# A nanobody against quinol monooxygenase YgiN

The target is YgiN from Bacillales: MSKYSLLGKFTVQEGKRDTLTDILLKAAESMMNLDECQIYLVNISEVELNTVYVYEVWRDEEAHQASLTLEATQTLIKRAKPIITGMERICTLKTVGGKGV

The starting nanobody, numbered sequentially, is: QVQLVESGGGLVQPGGSLRLSCAASGFSISFLDMGWYRQAPGKQRELVARFLNDGSTDYADSVKGRFTISGDNAKNTVYLQMNSLKPEDTAVYYCNAESKYIRSRGESNDYWGQGTQVTVSS

The two are predicted to dock like this:
């Protein structure tokens, strides 16, 4: 059964990437017991110094939509909002299989 | 990539109440400036109420004291509570959201729902 995957990008105030990374890693920890979220990876670039990429794999789009209202997601938003300067959904994907899924 | 779905419209008697809902998908409403607009037949679309991403609100003079806009992050939904409705409130009500991404650079991105009809008549 195919999965709903997305790659997102946050841009952050200069000097705040480590702070955002910590916030996102705490959100990833809260996802550990959420079966609907199968992959939640926080990624940084050696070239883009003020960005953080998040790759997520969800059971389906509805599960991802419901996650927006989770307490953990709201906590992430509250802590991240003061330091982010933008966000973008780079792509959404239908994951058809592979290692790790 | 924000999708907006309005609900709650209908036929109501003068003096009555309705609550409109605008469910957002794609992004949390915490990152959006949202609003309600309305358009009566033969008239220009006009702002009714705005709910900004910092929680602040703004209202058209014609609805102040009668309408209340609010957000519920737990449901990713913005509401318009309409009290003391008058025949002149009859219109299609549209939910609007503007993207937070580009606000620091001066560009905005608008998203609109398909609208919900509100009719105030006996």
């Amino acid at each position: 059964m195919s999965k709903y995957s997305l790659l997102g990008k946050f841009t952050v105030q200069e000097g705040k990437r480590d702070t955002l990374t910590d916030i996102l890693l705490k959100a990833a920890e809260s996802m550990m017991n959420l079966d609907e979220c199968q992959i939640y990876l926080v990624n940084i670039s050696e070239v883009e110094l003020n960005t953080v990429y998040v790759y997520e794999v969800w059971r389906d789009e509805e599960a991802h939509q419901a996650s927006l209202t989770l307490e953990a997601t709201q906590t992430l938003i509250k802590r991240a909002k003061p330091i982010i300067t933008g966000m973008e959904r780079i792509c959404t994907l239908k994951t058809v299989g592979g290692k790790g899924v | 990539q924000v999708q907006l779905v309005e609900s709650g419209g209908g036929l109501v008697q003068p003096g009555g109440s309705l609550r409109l809902s605008c469910a957002a998908s794609g992004f949390s409403i915490s990152f959006l400036d949202m609003g309600w607009y309305r358009q009566a037949p033969g008239k220009q679309r006009e702002l009714v109420a705005r709910f900004l991403n910092d929680g602040s609100t703004d209202y058209a003079d014609s609805v102040k004291g009668r309408f209340t806009i609010s957000g519920d992050n737990a449901k990713n939904t913005v509401y318009l509570q309409m009290n003391s409705l008058k025949p002149e409130d009859t219109a299609v009500y549209y939910c609007n959201a503007e993207s937070k991404y580009i606000r620091s650079r001066g560009e905005s991105n608008d998203y609109w729902g398909q609208g919900t009809q509100v009719t105030v008549s006996s």

The site spans a helical stretch of the target, including Gln65, Gln74, Ile77 and Lys81, and runs through Ile84 into a strand carrying Met87 and Arg89. Every structure and effect on binding here is computed, not measured.

## The aromatic contacts and their surroundings

The first design is Y101I, in CDR3, where the tyrosine rests on the target's Met87. The predicted interaction suffers. No reliable pose emerges; perhaps a β-branched side chain cannot cover the methionine as a ring does.

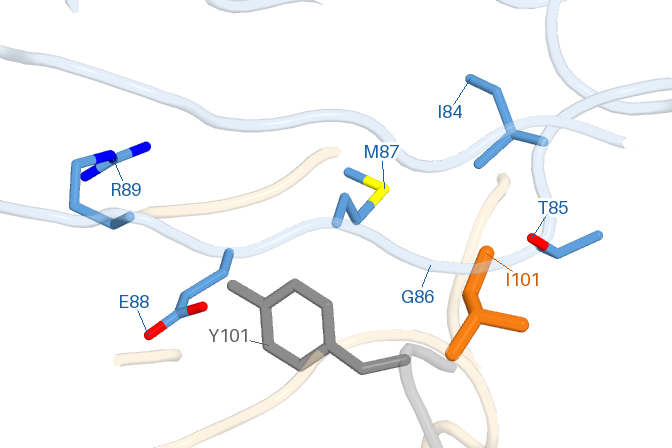
Y101I beside target Ile84 through Arg89, with the old side chain gray, the new one orange and target residues blue. These views use one predicted model apiece and draw its polar contacts as dashes; only those that persist from model to model count as bonds in the text.

F31Y/Y101R changes that tyrosine along with CDR1's Phe31, which lies against target Ile77, Lys81, Ile84 and Met87. Predicted affinity falls steeply from the running best, and the pose is uncertain. Either the hydroxyl or the charge could be costly on this largely nonpolar patch.

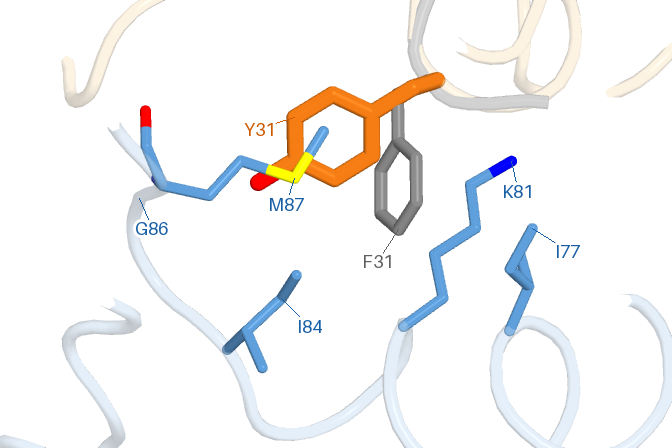
F31Y, laid onto the earlier pose, near target Ile77, Lys81, Ile84 and Met87.

D54E/Y101F alters CDR2's Asp54, which has no steady contact, and the tyrosine on target Met87. The modelled association weakens greatly and the placement becomes unreliable. The contacts do not explain why such conservative substitutions cost so much.

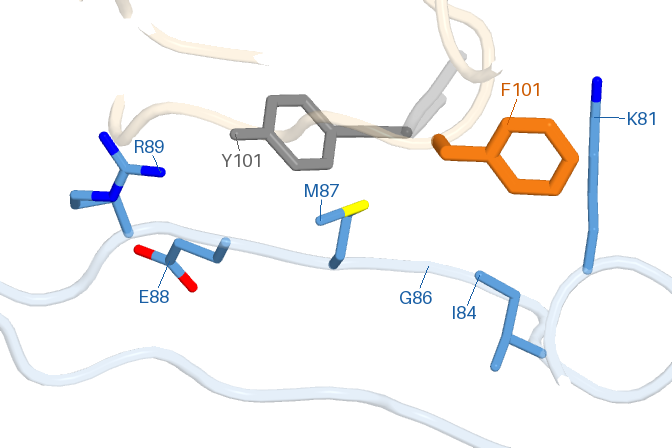
Y101F near target Lys81, Ile84 and Met87.

G26W/Y101T replaces the same tyrosine and CDR1's Gly26, whose backbone hydrogen-bonds to target Gln65 and Arg89. The binder is predicted to bind far less tightly, with no settled pose. Added bulk at 26 and the lost ring at 101 are both suspects.

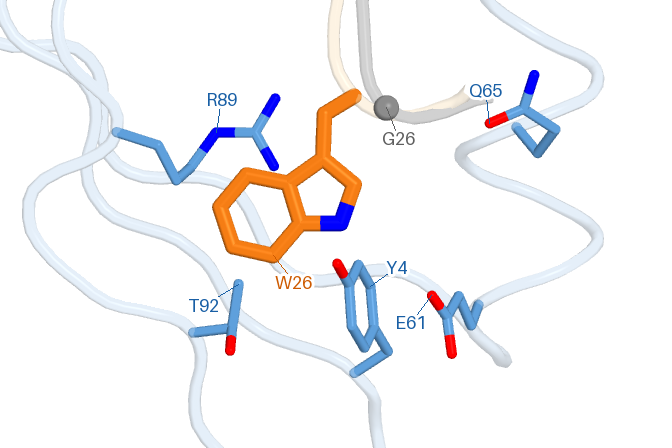
G26W near target Gln65 and Arg89.

S28N/S30D/F31D changes Ser28, which grazes target Leu68, Gln74 and Ile77; Ser30, whose backbone bonds to target Lys81; and Phe31 on the nonpolar patch. It is predicted to reduce affinity sharply. The model cannot place it confidently, plausibly because a carboxylate is expensive to bury where the ring sat.

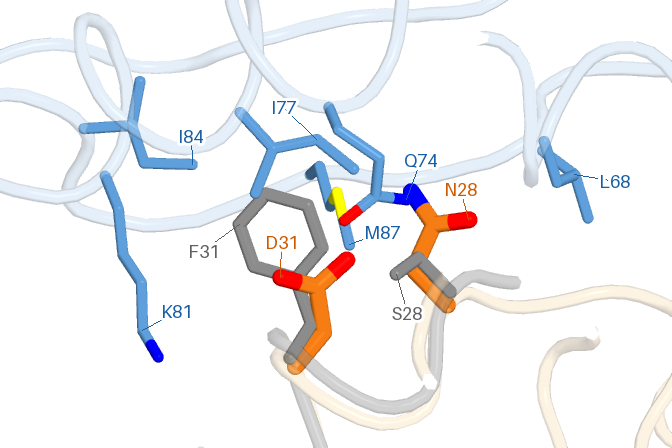
F31D and S28N, laid onto the earlier pose, near target Leu68, Gln74, Ile77 and Met87.

G26L/Y101F returns to the glycine bonded to target Gln65 and Arg89 and the tyrosine on target Met87. The predicted interaction is essentially unaffected. Leu26 keeps the Gln65 bond and leans on Arg89, while Phe101 covers target Lys81, Ile84 and Met87 and pairs backbones with Met87. The tyrosine hydroxyl seems dispensable here, which casts suspicion on D54E in the earlier pairing.

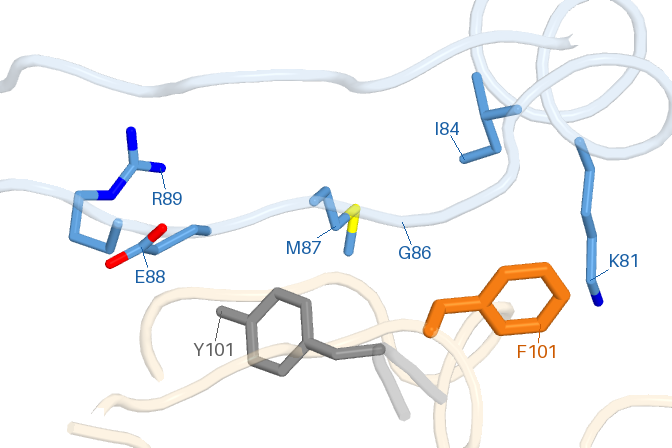
Y101F near target Lys81, Ile84, Met87 and Arg89.

## Around the target's Arg89 and Lys81

F27E/N53S/S104K changes Phe27, packed against target Met87 and Arg89; Asn53, hydrogen-bonded through backbone and side chain to target Lys81; and Ser104, which has no steady partner. Predicted affinity stays about level with the running best. Glu27 still touches Met87 and forms a salt bridge with Arg89, Ser53 keeps only the backbone bond, and Lys104 stays free. Gains and losses may cancel.

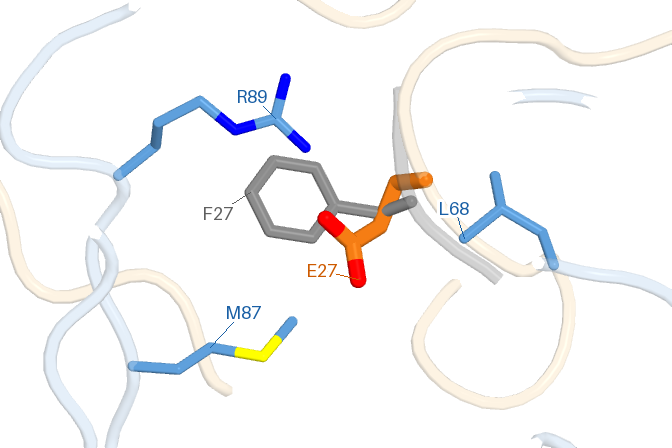
F27E near target Leu68, Met87 and Arg89.

N53D changes only the asparagine bonded to target Lys81. It strengthens the modelled association and becomes the running best. Asp53 keeps the backbone bond and forms a salt bridge with the lysine. Binder Ser28 and Ser30 gain bonds to target Gln74, but they also do so in both neutral designs, so the charge pair is the likelier cause.

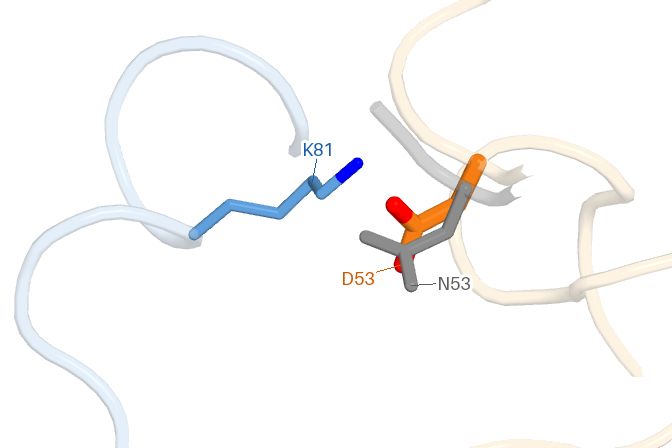
N53D beside target Lys81.

G26S/F27D, carrying Asp53 forward, replaces the glycine bonded to target Gln65 and Arg89 and the ring against target Met87 and Arg89. The binder is expected to bind far less tightly, and no dependable pose results. Aspartate may be too short to serve as glutamate did, though Ser26 could also contribute.

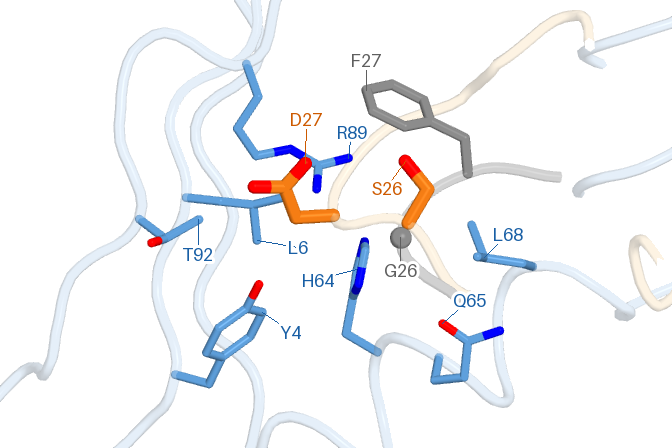
F27D and G26S, laid onto the earlier pose, near target Gln65, Leu68 and Arg89.

## The target's helix and strand

S30G/F31T/Y101I changes Ser30, now touching target Gln74, Ile77 and Lys81, and both rings over target Lys81, Ile84 and Met87. Tyr101 by now also pairs backbones with Met87. The design is predicted to reduce affinity greatly and has no clear pose. Removing both rings probably strips away the hydrophobic core.

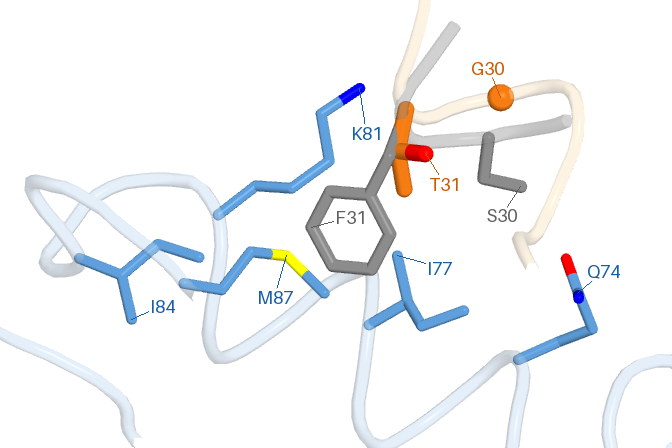
F31T and S30G, laid onto the earlier pose, near target Gln74, Ile77, Lys81 and Met87.

S30Y/R103N alters that helix-facing serine and Arg103, which hydrogen-bonds to the target backbone at Thr85 and Met87. The predicted interaction suffers badly. Tyr30 packs against target Ile77 and Lys78 but loses the Gln74 bond, and Asn103 keeps only the Met87 pairing. Binder Phe27 leaves target Arg89 and Phe31 leaves Ile84, suggesting that CDR1 is displaced.

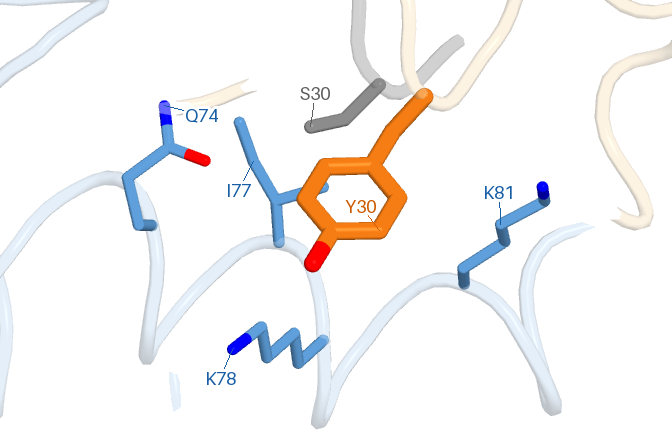
S30Y near target Gln74, Ile77, Lys78 and Lys81.

D53N/Y101L reverts the aspartate paired with target Lys81 and replaces the ring over target Lys81, Ile84 and Met87. Predicted affinity drops far below the running best, leaving the pose unresolved. Losing the salt bridge probably compounds the loss of the ring.

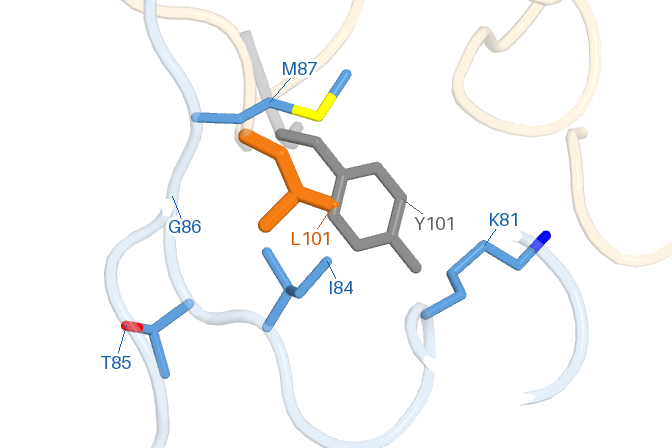
Y101L near target Lys81, Ile84 and Met87.

G26Y/F27W/S28G changes the CDR1 residues touching target Gln65, Met87, Arg89 and, through Ser28, Gln74. The modelled association weakens. Tyr26 and Trp27 preserve the old contacts and Tyr26 adds packing on Arg89, but Gly28 only brushes target Leu68. Framework Ala24 and Ser25 lose hold of Gln65, so the larger rings may lift this edge.

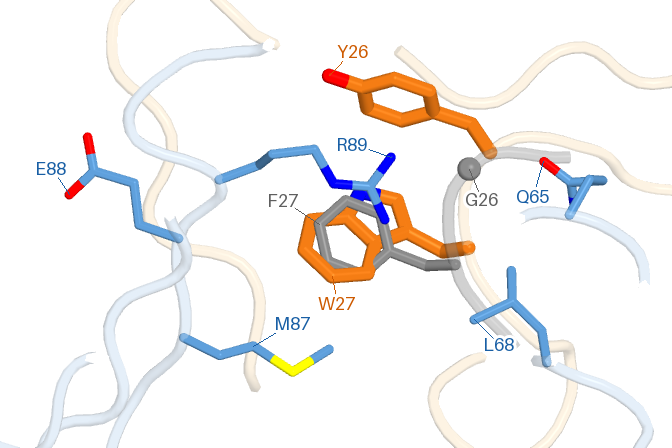
G26Y and F27W near target Gln65, Met87 and Arg89.

I102M replaces a residue that only skims target Met87. The binder is predicted to bind less tightly. Met102 touches just as lightly, while binder Phe27 loses target Arg89 and Ser28 loses Gln74. The effect looks indirect; isoleucine may help hold the loops in shape.

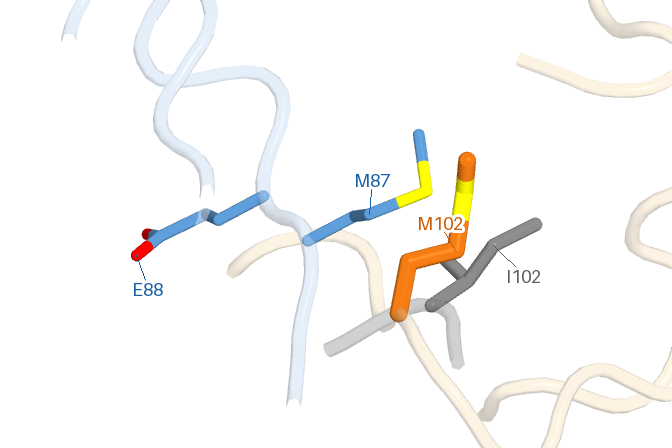
I102M beside target Met87 and Glu88.

S30G/F31W/S104T changes the serine against target Gln74, Ile77 and Lys81, the phenylalanine on the nonpolar patch, and the unengaged Ser104. It is predicted to enhance affinity and becomes the running best. Trp31 keeps the phenylalanine's contacts and also reaches target Phe10. Gly30 retains just its backbone bond to Lys81, and Thr104 stays free. The indole plausibly fills the patch better, though no design isolates it.

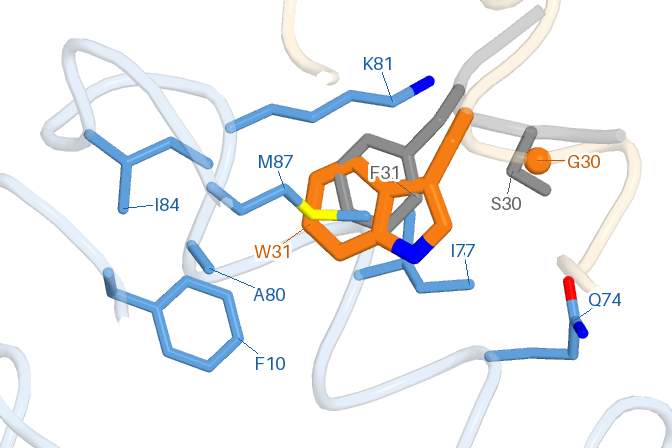
F31W and S30G near target Phe10, Ile77, Lys81, Ile84 and Met87.

S28A/N109E, built on that design, replaces the serine bonded to target Gln74 and an asparagine with no steady contact. The predicted interaction benefits, making this the running best. Ala28 only grazes target Leu68, Gln74 and Ile77, and Glu109 finds no steady partner. Binder Arg105 gains a backbone bond to target Glu88, while Arg103 loses Thr85 and Gly86. CDR3 may settle differently, but the contacts do not clearly explain the gain.

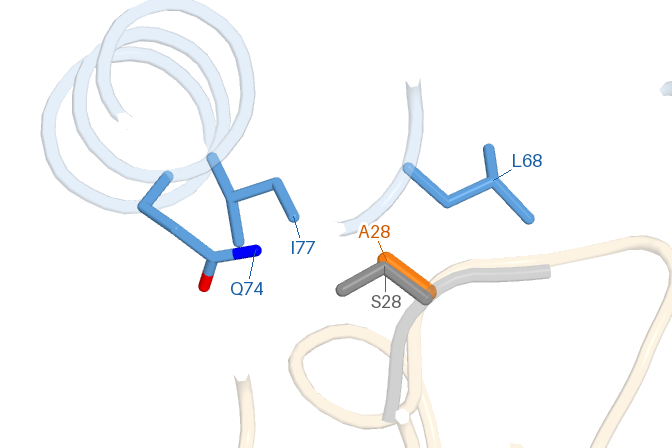
S28A near target Leu68, Gln74 and Ile77.

## The assembled interface

The best design overall carries S28A/S30G/F31W/N53D/S104T/N109E. It has a confidently modelled interface and is predicted to bind far better than the starting nanobody.

Its sequence is: QVQLVESGGGLVQPGGSLRLSCAASGFAIGWLDMGWYRQAPGKQRELVARFLDDGSTDYADSVKGRFTISGDNAKNTVYLQMNSLKPEDTAVYYCNAESKYIRTRGESEDYWGQGTQVTVSS

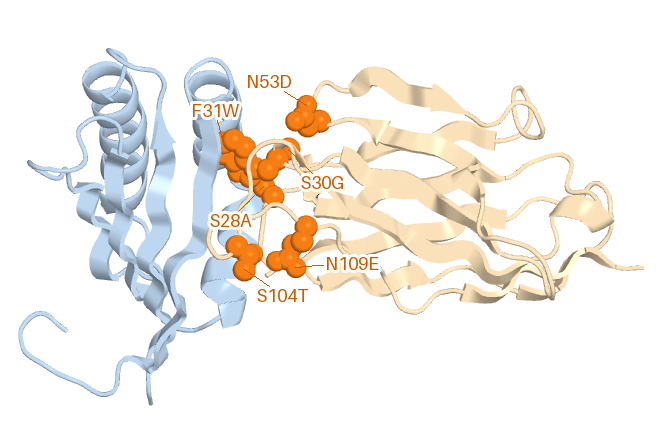
The final complex, target pale blue and binder pale orange, with side chains that differ from the start as orange spheres.

## What this target wants

The predictions favor large hydrophobic rings at binder positions 31 and 101. Tryptophan at 31 covers target Phe10, Ile77, Lys81, Ile84 and Met87, and tyrosine, or possibly phenylalanine, suits 101. Aspartate at 53, paired with target Lys81, is the one gain traced to a single substitution.

Backbone bonds secure the edges: binder Ala24 and Gly26 hold target Gln65, while Tyr101, Arg103 and Arg105 follow the target strand at Met87 and Glu88. Position 27 suits phenylalanine against target Met87 and Arg89, with glutamate tolerated in one combination. Small residues serve at 28 and 30, where hydrogen bonds to target Gln74 appear unnecessary, and isoleucine is preferred to methionine at 102.

The predictions disfavor giving up either ring for an aliphatic, small or charged side chain. They also caution against aspartate at 27, tyrosine at 30 and paired bulky rings at 26 and 27, although each of these appears only alongside other substitutions.